Biochemist: The site on this ANTAR domain-containing protein from Actinosynnema is mostly helical, with hydrophobic side chains lying among arginines and acids. How does a nanobody cover the greasy parts without stranding a charge? Here are the sequences.

Target: MSSDQQHPTTDEQALRQELAEAQATLRQLRSAMPTNRLIGVATGIIAERLRVTPERALDTLVRASQNDNRKLRDVAMDVVNEHRGLTTLDG

Starting nanobody: EVQLQASGGGLVQAGGSLRLSCAASRSVFDLFGSGWYRQAPGKQRELVASISTRGKTNYPDSVKGRFAISRDNAENTVYLQMNSLKPEDTAVYYCNTFLFSHIMFWGQGTQVTVSS

Predicted starting complex, target first:
């Protein structure tokens, strides 16, 4: 009697699954974040990368939102997700 | 502020090739897209190539198949390879960075002149 199926038991497969679960958890936490906090995080990322003031960075987000007809929260979410390199599962 | 430096322009014969470089003073091309525009005398500035943070490229029909944009994030540089150049490609070429469809910064232009 054997119920043993072909199972992926390699350490690489376990690490890939753990990474995928962590990435999904991070996306869920970011999605639950209050809008003003998310915008602040995105603003900080842009300010650091471009070496501009937080006010200038926020203006960048606002203009991108206006130019793309997208909600500011959604633009900010994309910046936060792309900055961390944890968005590979969306494509 | 981050600064962009475009270089690599010059005089080239029709049918020739030229490679433009756009160097950023900071690491930005992994988070922000980049594009190349050109402006000939008496004409409006027009897009000739763009590359998104994920590497998606876009070209107008006038240069498609002849121009290629690429990037090297380790060198903080975006390139425009221009092949099969024509006299109508003569223009000042500008690079930029953008967040989605919002252009944030422009580099200074570099002159490309294609002789017949």
């Amino acid at each position: 009697m054997s119920s043993d199926q072909q199972h992926p038991t390699t350490d690489e497969q376990a690490l890939r699954q753990e990474l995928a679960e962590a990435q999904a958890t991070l996306r869920q936490l970011r999605s639950a974040m209050p809008t003003n906090r998310l915008i602040g995080v995105a603003t900080g990322i842009i300010a650091e990368r471009l070496r501009v003031t937080p006010e200038r960075a926020l203006d960048t987000l606002v203009r991108a939102s206006q130019n793309d007809n997208r909600k500011l929260r959604d633009v900010a979410m994309d910046v936060v997700n792309e900055h961390r390199g944890l968005t590979t599962l969306d494509g | 502020e981050v600064q962009l430096q475009a270089s690599g322009g010059g005089l080239v014969q029709a049918g020739g090739s030229l490679r433009l470089s756009c160097a950023a003073s900071r690491s930005v091309f992994d988070l922000f897209g980049s594009g190349w525009y050109r402006q000939a005398p008496g004409k409006q500035r027009e897009l000739v190539a763009s590359i998104s943070t994920r590497g998606k490229t876009n070209y107008p029909d006038s240069v498609k198949g002849r121009f290629a944009i690429s990037r090297d994030n380790a060198e903080n540089t975006v390139y425009l390879q221009m092949n099969s150049l024509k006299p109508e490609d003569t223009a000042v070429y500008y690079c930029n960075t953008f967040l989605f469809s919002h252009i944030m910064f422009w580099g200074q232009g570099t002159q490309v002149t294609v002789s017949s």

Structural biologist: All the structures and binding outcomes here are computational estimates, and none has been measured. Numbering runs sequentially along each chain, with no antibody scheme. Each variant is compared with the template, the best design so far, initially the starting nanobody.

Biochemist: Take V28->T + F32->L in CDR1. V28 grazes the target's R49 and L50, while F32 rests against its I46 and L50.

Structural biologist: The pair is predicted to destabilize the complex greatly, and no reliable pose emerges. Both substitutions reduce hydrophobic surface near target L50, but their effects cannot be separated.

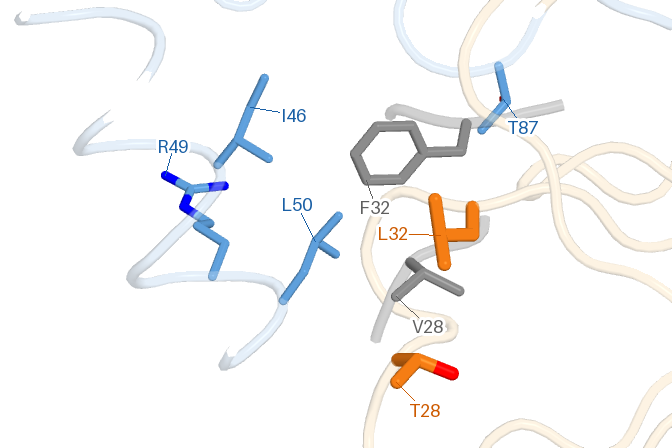
V28->T + F32->L near target I46, R49 and L50, with old side chains gray, new ones orange and target residues blue. Throughout, dashed lines are the polar contacts of just the one model drawn; a bond that most other predictions lack is treated as absent in the text.

Biochemist: What about T53->D + F105->I? T53 in CDR2 hydrogen-bonds to target E82, and F105 in CDR3 lies on target L50.

Structural biologist: Predicted binding is reduced, and the binder's placement is uncertain. Aspartate would put a negative charge beside the target's glutamate, so repulsion is plausible.

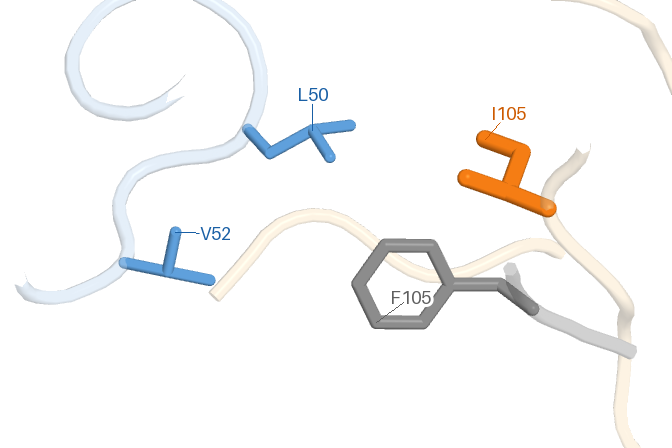
F105->I beside target L50 and V52.

Biochemist: In D30->P + H102->I, D30 forms a salt bridge with target R49. H102, in CDR3, covers target T60, R63 and A64 and hydrogen-bonds to N67.

Structural biologist: This is expected to hurt badly, with no dependable model of the complex. Proline cannot make that salt bridge and may distort CDR1, while isoleucine's share is unknown.

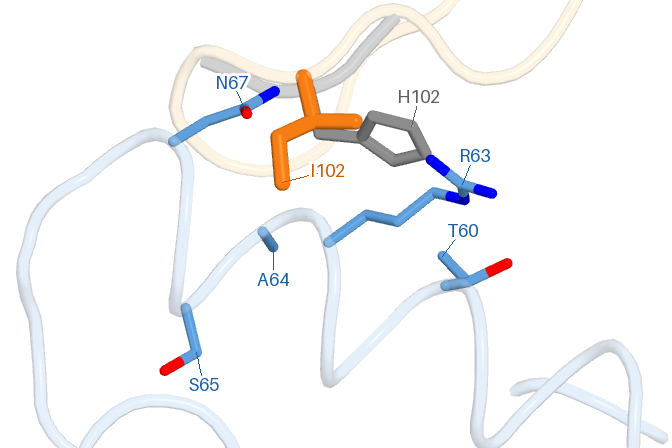
H102->I overlaid on the template's pose, near target T60, R63, A64 and N67.

Biochemist: And H102->S + M104->Q? Alongside H102's contacts, M104 touches target L50 and T60.

Structural biologist: That variant is far inferior by the score and has no convincing pose. Two polar replacements probably leave the surface around target T60 poorly covered.

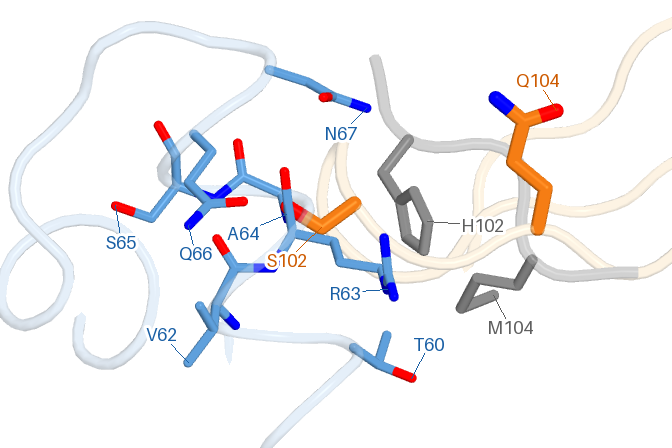
H102->S + M104->Q overlaid on the template's pose, near target T60, R63 and A64.

Biochemist: T53->Q + R54->L alters both CDR2 contacts with target E82, T53's hydrogen bond and R54's salt bridge.

Structural biologist: Predicted binding is essentially unchanged, so the template stays. Q53 hydrogen-bonds to E82 and packs against it, L54 meets target T87, and binder S27 gains a backbone hydrogen bond with target R49. The salt bridge seems dispensable, or these gains offset its loss.

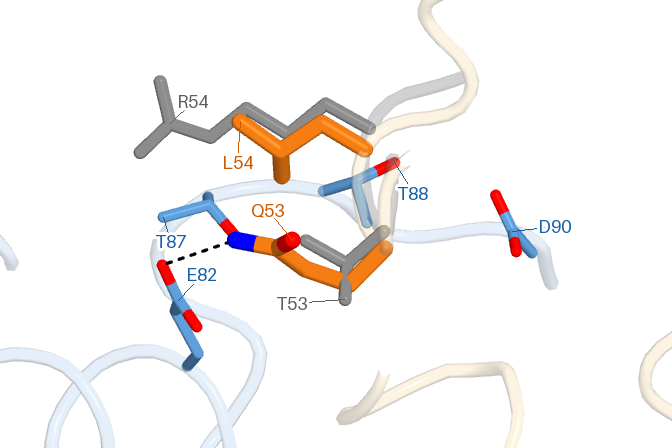
T53->Q + R54->L beside target E82 and T87.

Biochemist: How does V28->Y + S101->D fare? V28 only brushes target R49 and L50, and S101 hydrogen-bonds to target D68 through both backbone and side chain.

Structural biologist: Predicted binding falls sharply, leaving no trustworthy pose. D101 would face another carboxylate, and tyrosine may crowd CDR1.

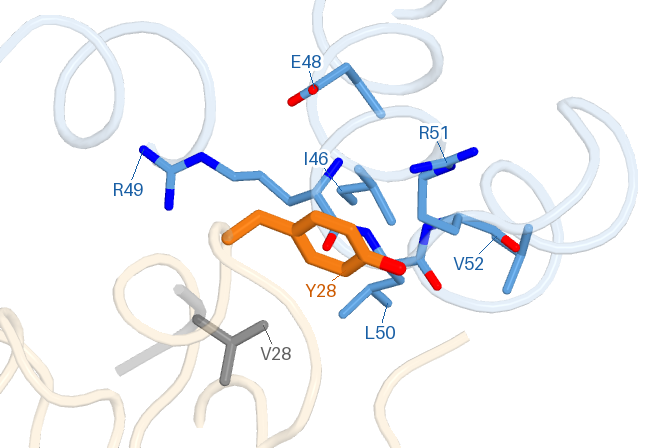
V28->Y overlaid on the template's pose, near target R49 and L50.

Biochemist: Consider R54->I + L99->W. R54 pairs with target E82, and L99 in CDR3 sits against target A64 and V79.

Structural biologist: It is expected to hurt severely, and the pose is unresolved. Since leucine is tolerated at 54 alongside Q53, I suspect tryptophan is too large for the space at 99.

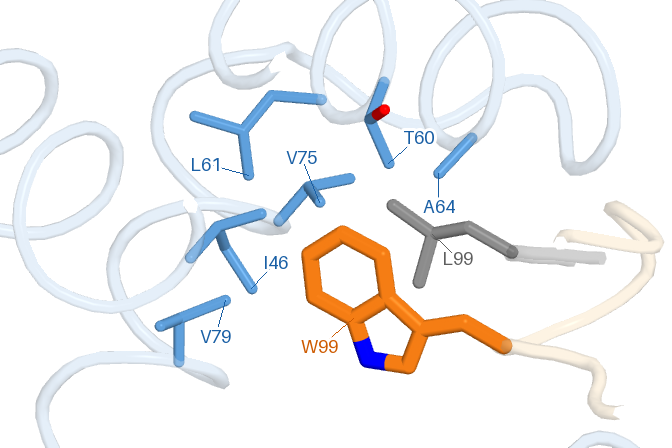
L99->W among target I46, A64 and V79.

Biochemist: What of V28->T + H102->G, changing the light touch on target R49 and L50 and the contacts with T60, R63, A64 and N67?

Structural biologist: By the score it is much inferior, with no credible binding arrangement. Glycine removes the side-chain packing and may loosen CDR3, though T28 could also contribute.

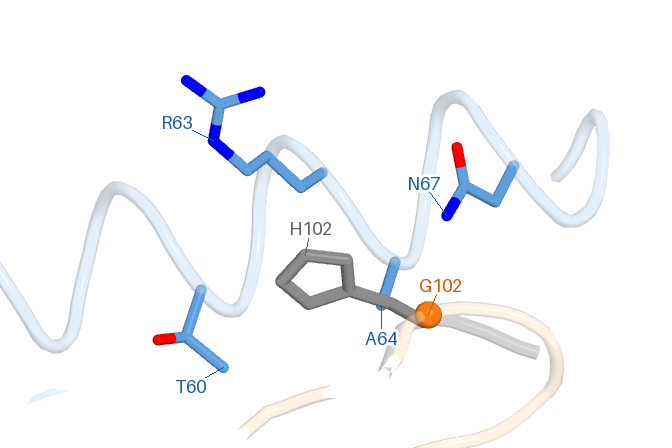
H102->G overlaid on the template's pose, near target T60, R63, A64 and N67.

Biochemist: L99->Y + H102->W replaces two residues that both touch target A64, with L99 also reaching V79.

Structural biologist: The complex is predicted to be strongly destabilized, and its geometry is uncertain. Two enlarged side chains may leave CDR3 unable to lie against the helices.

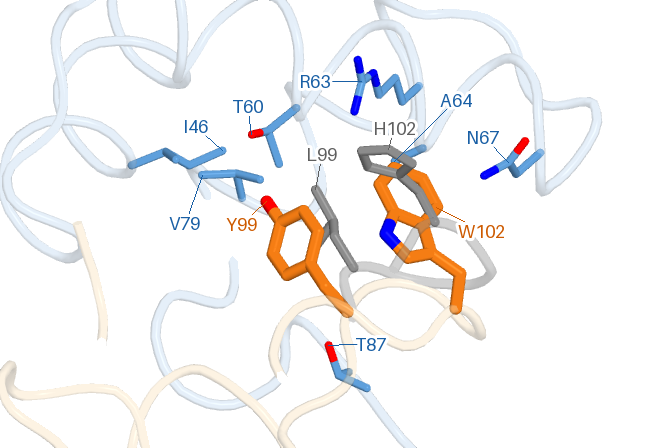
L99->Y + H102->W near target T60, A64 and V79.

Biochemist: Then R26->G + H102->K? R26 in CDR1 hydrogen-bonds to the backbone of target E48 and R49, forms a salt bridge with E48, and lies against the like-charged R51. H102 touches target R63 and its neighbors.

Structural biologist: Predicted binding is greatly reduced, with no settled pose. Glycine forfeits the arginine's interactions, and lysine would bring positive charge near R63. Either could matter.

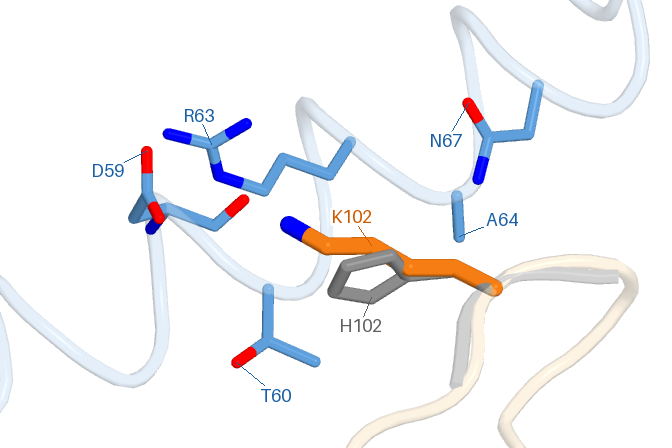
H102->K overlaid on the template's pose, near target T60, R63 and A64.

Biochemist: What happens with F32->L + H102->A, where F32 meets target I46 and L50, and H102 spans T60 to N67?

Structural biologist: The pair is expected to hurt considerably, and no pose is well supported. Both side chains shrink, perhaps thinning two patches at once. Every substitution at 102 so far has a partner, so histidine is not shown to be essential.

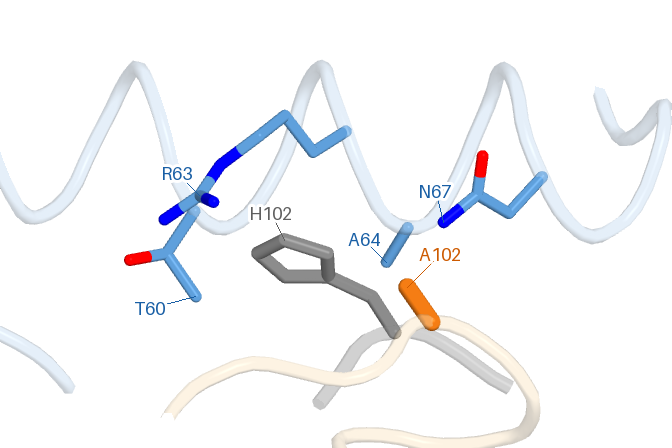
H102->A beside target T60, R63, A64 and N67.

Biochemist: Now L31->W + T53->R. L31 in CDR1 contacts target R49, E82 and H83, and T53 bonds to the same E82.

Structural biologist: It is inferior by the score and lacks a reliable pose. Arginine could complement E82, but two bulky replacements may compete for room there.

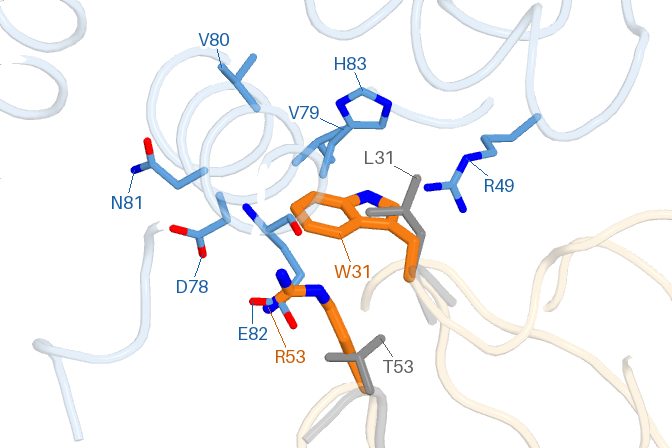
L31->W + T53->R overlaid on the template's pose, near target R49, E82 and H83.

Biochemist: And L31->F + F105->D, with L31 against target R49, E82 and H83, and F105 on L50?

Structural biologist: Predicted binding stays about level, and the template is retained. F31 contacts target I45, R49, V79 and H83, while D105 hardly reaches L50. Binder F32 trades target I46 for R49, and R26 loses its bonds to the target backbone. Broader packing at 31 may balance those losses.

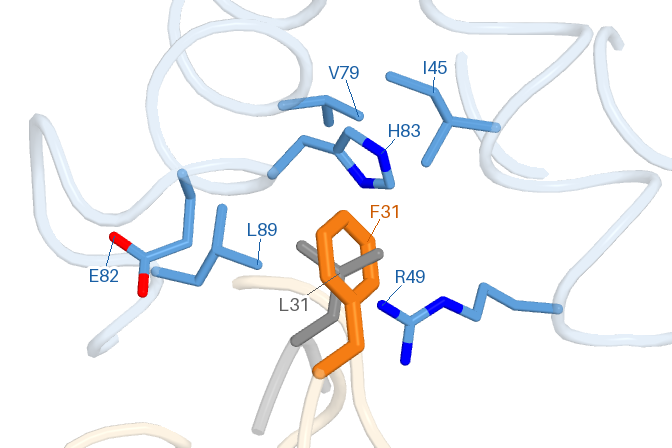
L31->F among target I45, R49, V79 and H83.

Biochemist: What about F32->V + F100->H? F32 lies on target I46 and L50, and F100 in CDR3 on target V75 and D78.

Structural biologist: This is predicted to stabilize the complex and becomes the template. H100 keeps those contacts, adds target A64, and hydrogen-bonds to D68, R70 and D78. V32 only skims target L50, but binder V28 now packs there, and S27 gains a backbone bond with target R49. A polar ring plausibly suits the charged surroundings of 100, although CDR1's adjustment may help too.

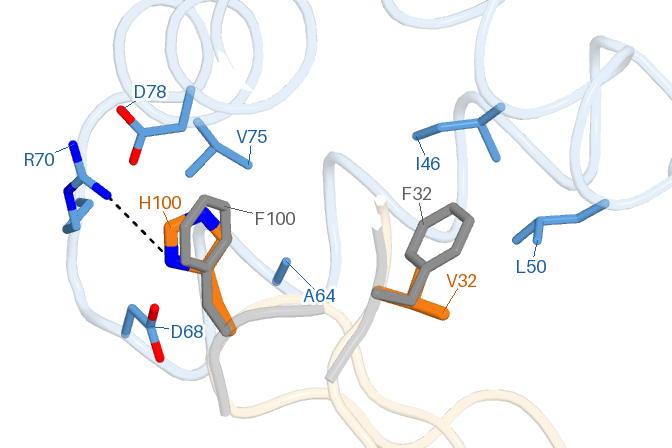
F32->V + F100->H with target L50, D68, R70 and D78.

Biochemist: On that template, take L31->I + H102->V. L31 now touches target I45, R49 and H83, and H102 touches T60, R63 and A64.

Structural biologist: Predicted binding is improved, and both substitutions carry forward. I31 contacts target R49, E82 and H83, and V102 covers the same three residues as histidine. Binder L99 shifts from target A64 to I46, M104 gains a backbone hydrogen bond with target R56, and H100 loses target D68. Compact, branched side chains may let the loops seat better, though neither earns the credit alone.

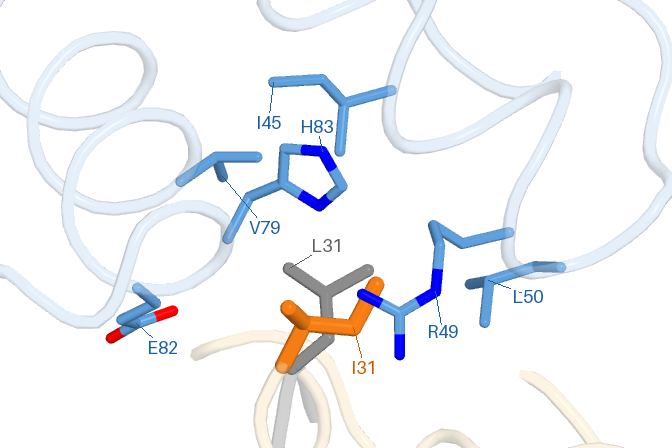
L31->I near target R49, E82 and H83.

Biochemist: How about V32->L + I103->V? V32 now rests on target L50, and I103 has no persistent target contact.

Structural biologist: The variant is superior by the score and takes over as template. L32 still contacts L50, and V103 makes no lasting contact, so the contacts don't explain the gain. L32 also appears in two very poor variants, which suggests that its partners matter.

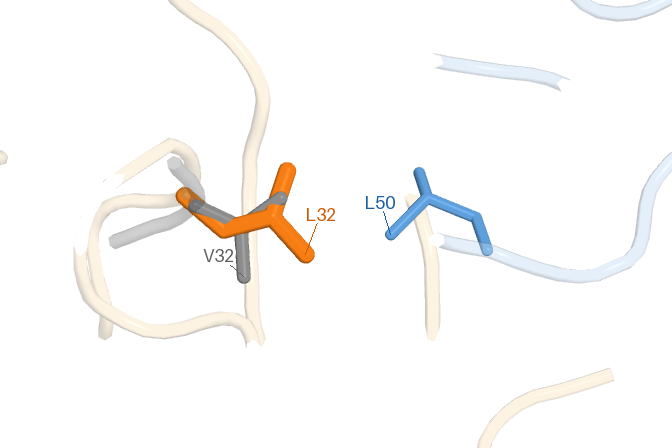
V32->L beside target L50.

Biochemist: I31->L + H100->F restores two starting residues. I31 touches target R49, E82 and H83, and H100 now just packs against target D78.

Structural biologist: It is predicted to destabilize the complex markedly, and the binder adopts a different pose. F100 moves to target V79, E82, H83 and L86, while L31 contacts L50 and makes a backbone hydrogen bond with R49. Phenylalanine may prefer a more hydrophobic spot, pulling the loops out of register.

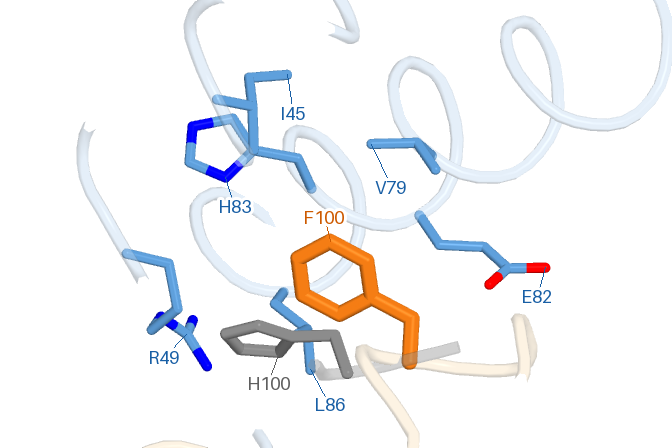
H100->F near target V79, E82, H83 and L86, with the old binder laid onto the new pose.

Biochemist: And S27->G + T53->G? S27 has a backbone hydrogen bond with target R49, and T53 bonds to and packs against target E82.

Structural biologist: That is expected to hurt. G27 preserves the backbone bond, but G53 has no lasting target contact. Losing E82 is the likelier cause, though glycine could also loosen either loop.

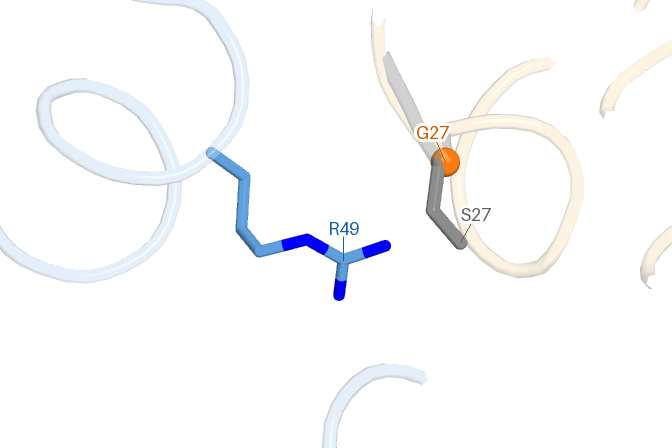
S27->G beside target R49.

Biochemist: What about R26->W + I31->Y? R26 bonds to the backbone of target R49 and lies against R51, and I31 meets target R49, E82 and H83.

Structural biologist: Predicted binding drops steeply, with no dependable pose. Tryptophan probably cannot reproduce arginine's hydrogen bond, and tyrosine may overfill a site that tolerates phenylalanine in an earlier variant.

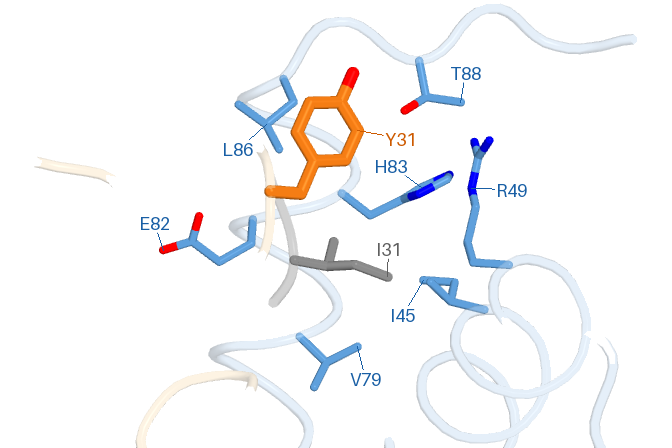
I31->Y near target R49, E82 and H83.

Biochemist: Which design comes out best overall?

Structural biologist: The one carrying L31->I + F32->L + F100->H + H102->V + I103->V. Its predicted binding is far better than the start's, and its interface is modelled with confidence.

Final nanobody: EVQLQASGGGLVQAGGSLRLSCAASRSVFDILGSGWYRQAPGKQRELVASISTRGKTNYPDSVKGRFAISRDNAENTVYLQMNSLKPEDTAVYYCNTFLHSVVMFWGQGTQVTVSS

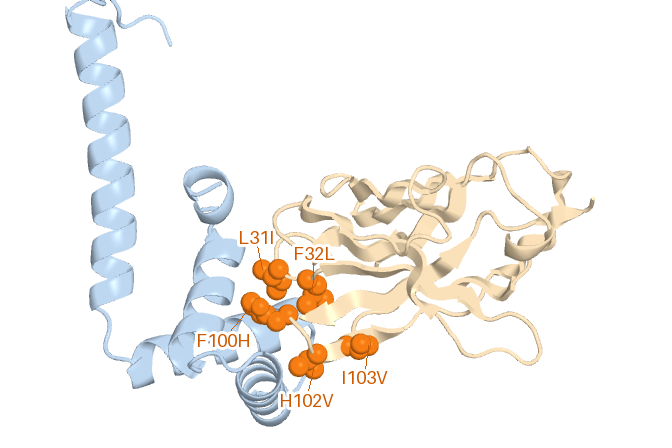
The final complex, with the target pale blue, the binder pale orange and side chains that differ from the start as orange spheres.

Biochemist: So what does this target want from a binder?

Structural biologist: The predictions favor hydrophobic cover for target L50, supplied by binder V2, V28, L32, M104 and F105, though 105 seems negotiable. They favor moderately sized aliphatic side chains against the helices: binder I31 by target R49, E82 and H83, L99 by target I46, T60 and V79, and V102 by target T60, R63 and A64.

The favored polar partners are histidine at 100 beside target D78, hydrogen-bonding side chains at 53 and 101 for target E82 and D68, and arginine at 26 and aspartate at 30 for target R49's backbone and charge, respectively.

They disfavor acids facing acids at 53 and 101, tryptophan or tyrosine at 31 and 99, and glycine in place of a contacting side chain. Because every variant changes two positions, these are preferences inferred from combinations.